# Minibinder mutations against a bacterial HD domain-containing protein

Target, an HD domain-containing protein from Bacteria: MSLARGLGLDERVPALFGLVHDSQRRNDDHDPEHGPRAAEYADWLWRKGVIELDAASMALLKAACEGHSDGHVDAHPVVQACWDADRLDLGRVGIRPDPRYLCTPLAKDPARIARAWAWSTR

Starting binder, the first parent: QFLSEEESIDRALRYIDLFESIIRKHKEVIEEDDDDDDEPFKSFSRDWLYFAARYVIQLSSSPSSSPFFPSKEVTERILSFLRNN

A model of the two together, with the target as the first chain:
């Protein structure tokens, strides 16, 4: 009935992560707190009614933001999806994604990595 | 599970629509609070929005779609998004 209205929860968290996870960087160099800061920003957007998620999904979005640059691979599947999508895009800075730092079997697939590389290096 | 090309296009368009909604509502919150000097968080820069829009392709890609390229429709939508934000 409302199927095409918007993204489902398992699609919405990775999308919102994509928009917010580096949005609050203070510089493009060393900024080890930018992950936690992005989580605080996501929480602020949620409290203002800008982000519409239930509390459980919001906790996942914040967890994804907080830890996204720390090399972790073990987490809730939705958080792993966020990190995989980010790390698959590393070709934008000339780094080929390393399957050891990808989280899910789908992301570790060489064909998926090759496709991500081809896009991110354009 | 892989998406069809049509599903991939639809999904990418909906991701960009979500981004625009967030950007618009953030601006509305700032204007309604009257506390511009107390804003703890910056708005999205154009450089960041460029990367966020390209990241959408990673989220929405499908083996059945044109490999390594977004469709013309998605490309036009991303360009419009960047031009307007």
């Amino acid at each position: 009935m409302s199927l095409a209205r918007g993204l489902g929860l398992d699609e919405r968290v990775p999308a919102l992560f994509g928009l917010v996870h580096d949005s609050q960087r203070r510089n493009d160099d060393h900024d080890p707190e930018h992950g936690p800061r992005a989580a605080e920003y996501a929480d602020w957007l949620w409290r203002k009614g800008v982000i519409e998620l239930d509390a459980a999904s919001m906790a996942l979005l914040k967890a994804a933001c907080e830890g996204h640059s720390d090399g972790h691979v073990d987490a809730h599947p939705v958080v792993q999806a966020c990190w995989d999508a980010d790390r698959l895009d590393l070709g934008r800075v000339g780094i080929r994604p390393d399957p050891r730092y990808l989280c899910t079997p789908l992301a570790k697939d060489p064909a998926r990595i090759a496709r991500a590389w081809a896009w991110s290096t354009r | 599970q892989f998406l069809s090309e049509e599903e991939s296009i639809d999904r990418a368009l909906r991701y960009i629509d979500l981004f625009e909604s967030i950007i618009r509502k953030h601006k509305e919150v700032i204007e309604e609070d009257d506390d511009d000097d107390d804003e703890p968080f910056k708005s999205f820069s154009r450089d960041w929005l460029y990367f966020a829009a390209r990241y959408v392709i990673q989220l929405s890609s499908s083996p059945s779609s044109s490999p390594f390229f977004p469709s013309k429709e998605v490309t036009e939508r991303i360009l419009s998004f960047l031009r307007n934000n």

All structures and binding outcomes here are computed predictions rather than measurements.

## I57V and F68W

Our model estimates that I57V with F68W does not change binding, so the parent stays. In the binder's second helix, Val57 rests on target Trp119 as isoleucine does. The larger ring at loop position 68 keeps target Arg115 and adds Ala114 and Ala118, to no apparent benefit.

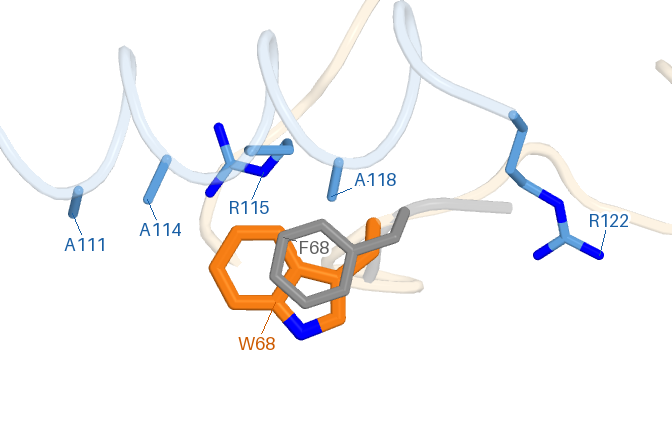
F68W near target Ala114, Arg115 and Ala118, with the old side chain gray, the new one orange and target residues blue. The close-ups each come from a single predicted structure, whose polar contacts are dashed; the description keeps to bonds found in a majority of the models.

## W48Y and A52N

The W48Y and A52N changes seem to hurt predicted binding and are dropped. In the second helix, Tyr48 adds hydrogen bonds to the target backbone at Asp22 and Ser23 but loses His21. Asn52 puts a polar amide against target Leu19, a greasy surface that probably suits alanine better. Either mutation could be responsible.

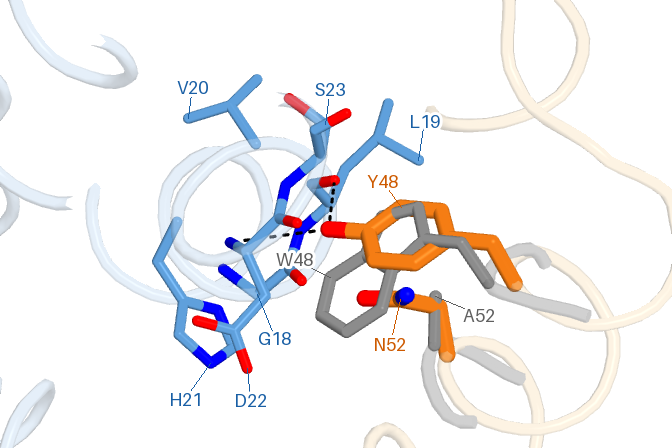
W48Y and A52N with target Leu19, His21, Asp22 and Ser23.

## F41Y and W48N

Candidate F41Y/W48N, modelled against the target, gains affinity and becomes the parent. The binder's new loop residue Tyr41 keeps target Gln24, Tyr41 and Trp44 but leaves Glu40. Asn48 covers less surface than tryptophan, touching target Ser23 and preserving the hydrogen bond to the Leu19 backbone.

Meanwhile, binder Tyr55 reaches target Phe17 and Asp86, and binder Gln58 reaches Leu88. Removing bulk may let the second helix settle better, though neither mutation is tested alone.

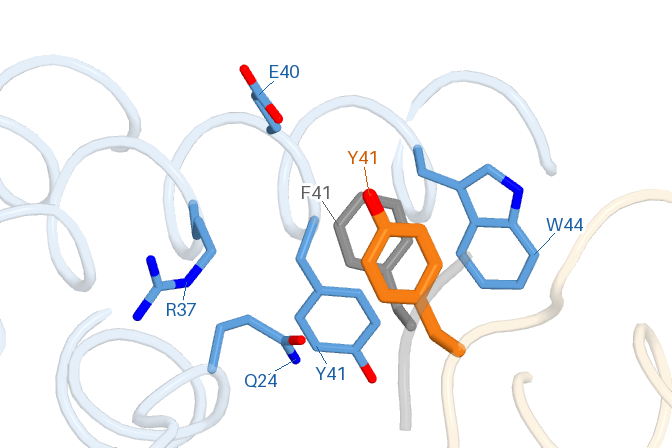
F41Y beside target Gln24, Glu40, Tyr41 and Trp44.

## I22T and F44Y

The I22T and F44Y substitutions are predicted to be neutral for affinity and are not kept. In the first helix, the smaller, polar Thr22 retains target Leu19 but gives up Leu16, Val50 and Ile51. In the loop, Tyr44 loses target Val20 and hydrogen-bonds to target Tyr41, which may offset the lost nonpolar contact.

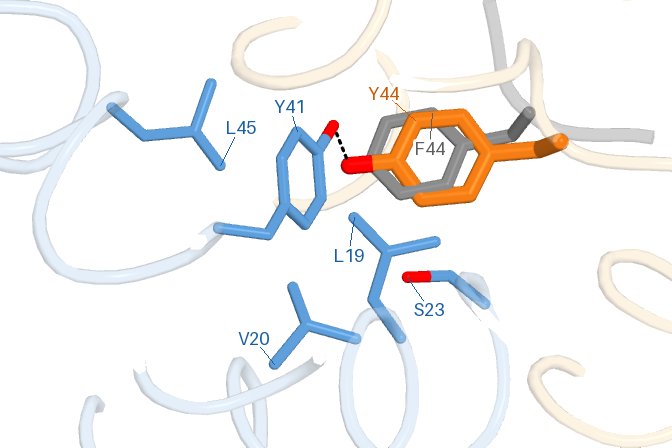
F44Y with target Leu19, Val20, Ser23 and Tyr41.

## F19L and S61G

When it comes to F19L and S61G, predicted binding gets much worse, and the parent stands. Binder Phe19, in the first helix, spans target Ala15 and Leu19, while leucine here reaches only Leu19. Gly61 loses serine's faint contact with target Arg112. The missing aromatic ring is a plausible cause, although glycine could also loosen the second helix.

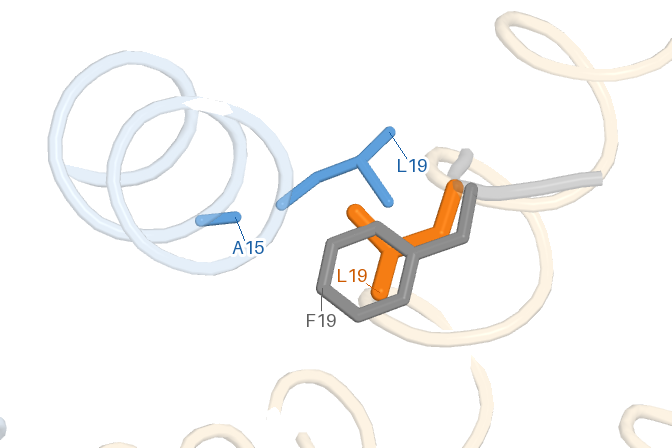
F19L facing target Ala15 and Leu19.

## I22V and Y41F

Our model estimates that I22V with Y41F leaves binding about the same, so neither is adopted. Val22 loses target Leu16 but still meets Leu19, Val50 and Ile51. Restoring the binder's Phe41 recovers contact with target Glu40. The hydroxyl at this position appears dispensable, which hints that W48N matters more to the earlier gain.

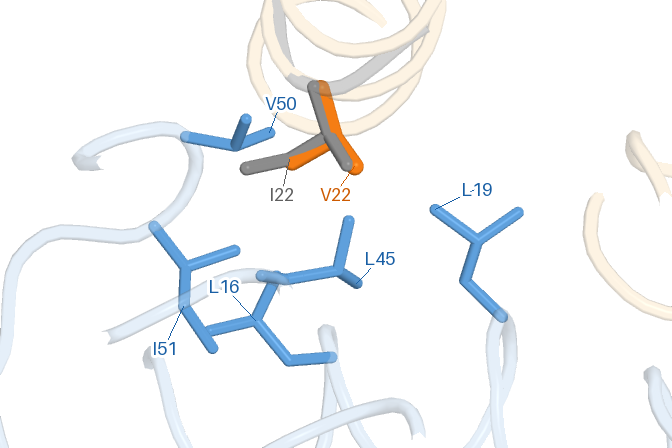
I22V among target Leu16, Leu19, Val50 and Ile51.

## F44P and F68E

The F44P and F68E changes seem to do nothing to predicted binding, and the parent is unchanged. Pro44 holds target Leu19 and Ser23 while releasing Val20 and Tyr41. Glu68 leaves target Arg115 and Ala118, forming no lasting salt bridge despite the nearby positive charge. Neither of these loop rings looks essential.

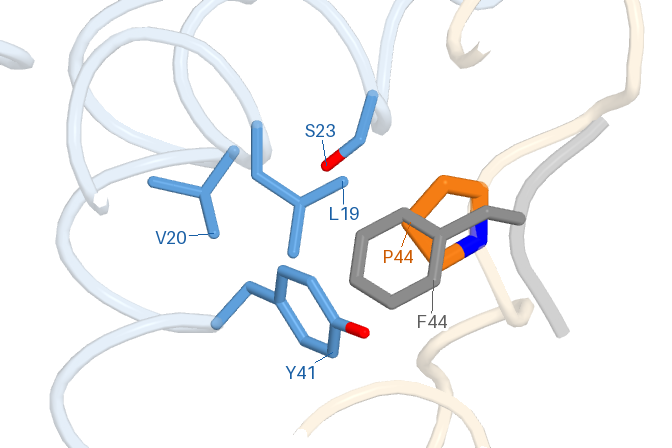
F44P with target Leu19, Val20, Ser23 and Tyr41.

## A52F and I57W

Candidate A52F/I57W shows a large loss in computed affinity and is discarded. Phe52 adds target Gly18 to alanine's contact with Leu19, and Trp57 stays on target Trp119. Elsewhere, binder Asn48 and Arg54 lose hydrogen bonds to target Leu19 and Trp119, respectively. The bulky rings may keep the second helix from seating properly, though their effects cannot be separated.

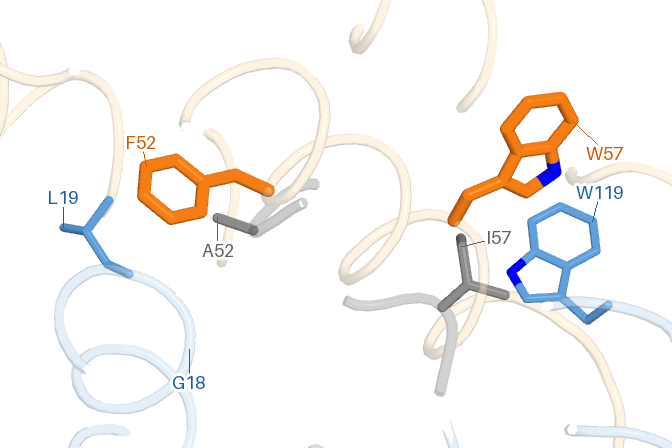
A52F and I57W against target Gly18, Leu19 and Trp119.

## F19L and L59A

The F19L and L59A substitutions sharply reduce predicted affinity, so the parent stays. Binder position 19 again loses target Ala15. In the second helix, Leu59 lies against target Pro14, Ala15 and Ala85, whereas alanine is too short to hold any of them. Together, the mutations probably leave this nonpolar patch underfilled.

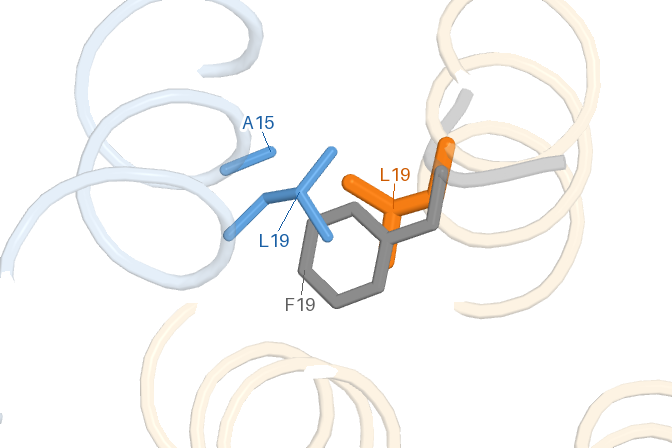
F19L next to target Ala15 and Leu19.

## S62D and F69Q

With S62D and F69Q, modelled binding gets worse, and both are dropped. Ser62, in the second helix, only grazes target Arg115, and aspartate finds no steady partner. In the following loop, Phe69 lies against target Arg122, which glutamine scarcely reaches. Losing a ring against arginine could explain the decline, as could a poorly placed negative charge.

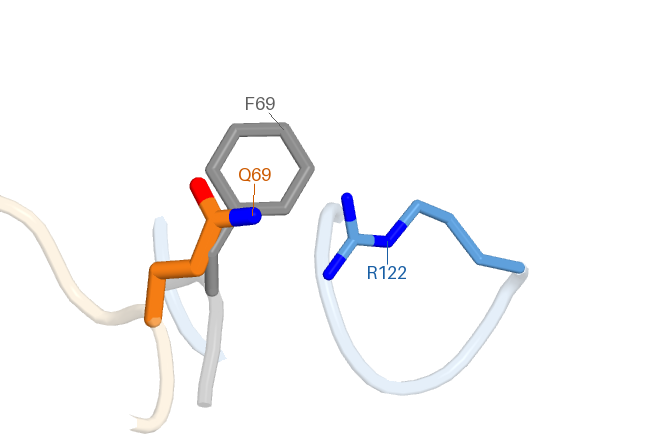
F69Q beside target Arg122.

## F19I and R54K

Our model estimates that F19I with R54K greatly diminishes binding, so neither is kept. Ile19 touches target Leu19 but not Ala15. In the second helix, Lys54 stays against target Trp119, trading arginine's hydrogen bonds there for a salt bridge with Asp89. Binder Tyr55 also loses its hydrogen bond to the target's Pro14 backbone. The recurring factor in such losses is the removal of Phe19, though lysine may contribute.

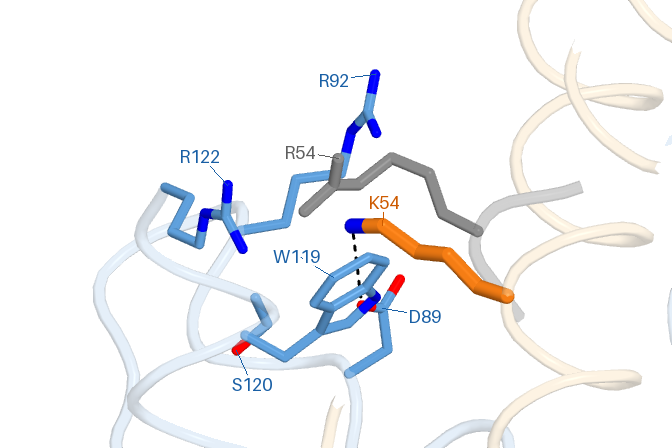
R54K with target Asp89, Arg92 and Trp119.

## F44P and S62L

The F44P and S62L changes seem to help predicted binding, and this candidate becomes the parent. Pro44 again keeps only target Leu19 and Ser23. Where serine merely brushes target Arg115, Leu62 nestles among Leu88, Leu106, Ala107 and Arg112, and its backbone hydrogen-bonds to Arg112. Binder Arg54 switches from target Trp119 to a salt bridge with Asp89.

Since F44P is neutral alongside F68E, Leu62 is the likelier source of the gain. A largely hydrophobic pocket would suit leucine and also fit the poorer result with aspartate.

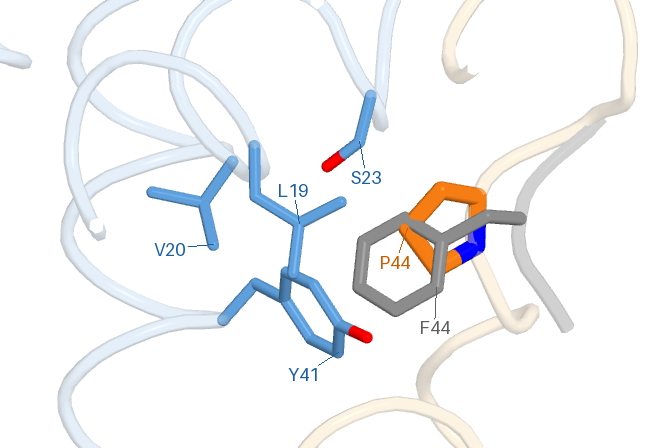
F44P near target Leu19, Val20, Ser23 and Tyr41.

## I22V and V29I

Candidate I22V/V29I shows essentially no change in computed affinity and does not replace the parent. Val22 again gives up target Leu16. Farther along the first helix, Ile29 meets target Trp44 and Lys48 just as valine does. The salt bridge from binder Lys25 to target Glu52 disappears without evident cost.

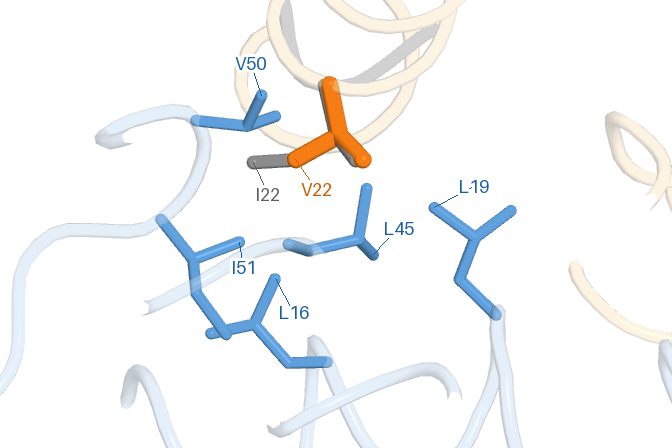
I22V with target Leu16, Leu19, Val50 and Ile51.

## Y15L and V29I

The Y15L and V29I substitutions are predicted to reduce affinity greatly and are dropped. In the first helix, Leu15 keeps tyrosine's partners, target Leu7 and Ala15, and Ile29 keeps target Trp44 and Lys48, so these contacts do not explain the loss. Because V29I is tolerated in the previous candidate, Y15L is the likelier cause. The ring may fill the space better or support the binder's fold.

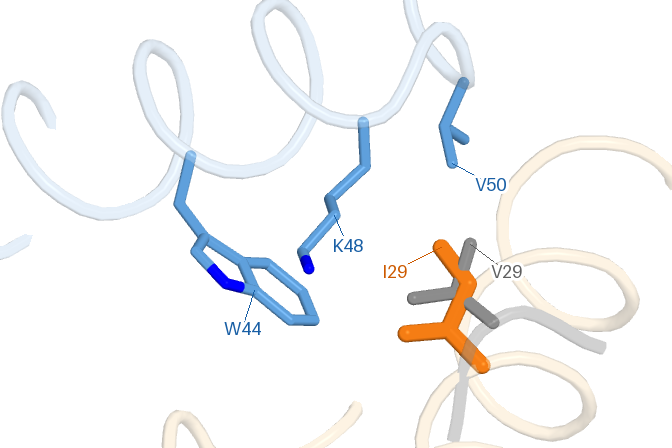
V29I beside target Trp44 and Lys48.

## F19L and R54N

For F19L and R54N, predicted binding gets much worse, and the parent stands. The binder shifts on the target, and its position 19 now touches target Ala15, Leu16 and Leu19. Asn54 exchanges the salt bridge to target Asp89 and the hydrogen bond to the Ser120 backbone for a hydrogen bond to Trp119. Reaching Ala15 does not rescue this candidate, suggesting that phenylalanine's shape matters more than any particular contact.

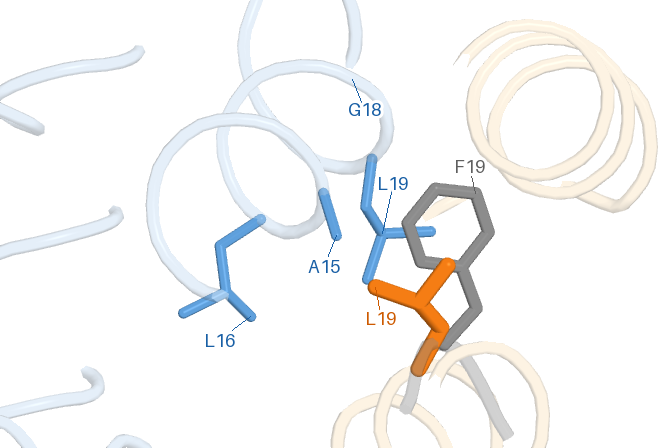
F19L with target Ala15, Leu16 and Leu19.

## D37E and R54N

Our model estimates that D37E with R54N diminishes binding, so both are discarded. Loop position 37 has no steady target contact with either acid. Asn54 again loses target Asp89 and Ser120, making only a backbone hydrogen bond to Trp119, and binder Leu62 slips off target Leu106 and Ala107. Losing arginine's reach and charge is the probable cause. The decline is milder than in the previous candidate, consistent with F19L carrying its own cost.

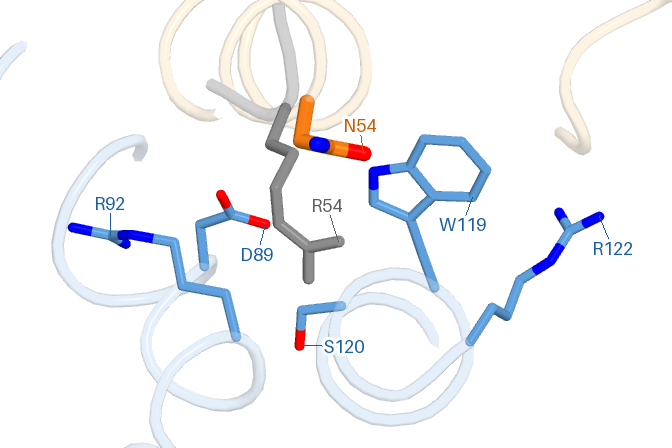
R54N with target Asp89, Trp119 and Ser120.

## K25E and K42M

The K25E and K42M changes seem to hurt predicted binding badly and are not adopted. In the first helix, Glu25 still touches target Val50 but replaces the salt bridge to Glu52 with a like charge. In the loop, Met42 keeps the backbone hydrogen bond to target Gln24 and also leans against it. That salt bridge is lost harmlessly in I22V/V29I, so repulsion is a better guess than the missing bridge alone, and K42M cannot be excluded.

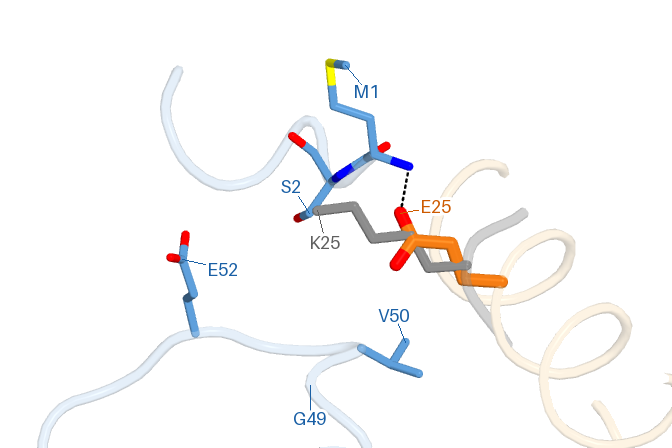
K25E near target Val50 and Glu52.

## Final design

The best design carries F41Y, F44P, W48N and S62L. It is predicted to bind better than the starting binder, and its interface is modelled with confidence.

Final sequence: QFLSEEESIDRALRYIDLFESIIRKHKEVIEEDDDDDDEPYKSPSRDNLYFAARYVIQLSSLPSSSPFFPSKEVTERILSFLRNN

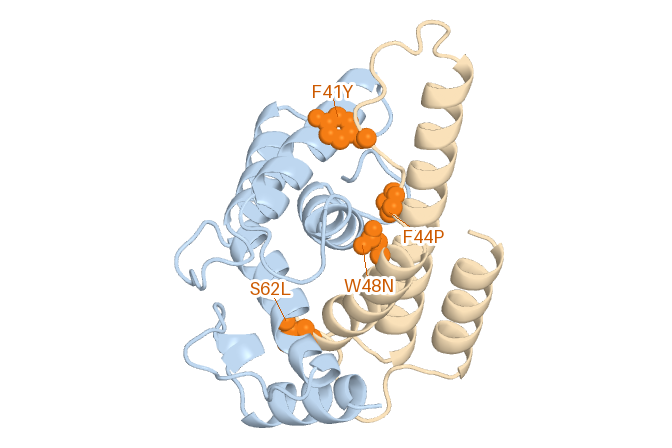
The final complex, with the target pale blue, the binder pale orange and side chains that differ from the start as orange spheres.

## What the predictions favor

Because mutations come in pairs, these preferences are inferences. On the binder's first helix, the predictions favor aromatic rings at positions 15 and 19, over target Leu7, Ala15 and Leu19. Every candidate with an aliphatic replacement at either position fares much worse. Positions 22 and 29 tolerate modest changes among branched side chains, and lysine suits position 25 near target Glu52.

On the second helix, they favor a compact asparagine at 48, alanine at 52 and arginine at 54, within reach of target Asp89. Leucine suits both position 59, against target Pro14 and Ala85, and position 62, in the pocket by target Leu88 and Leu106. Binder Tyr55 and Gln58 anchor the surface between these sites in the model, although neither is varied. Loop positions 41, 44 and 68 are more forgiving.

The changes to avoid are bulky rings at 52 and 57 together, shortening 54 or 59, acids at 25 or 62, and possibly losing the ring at 69. Added contacts alone do not reliably improve predicted binding, and the target appears to reward side chains whose size and chemistry match its nonpolar patches.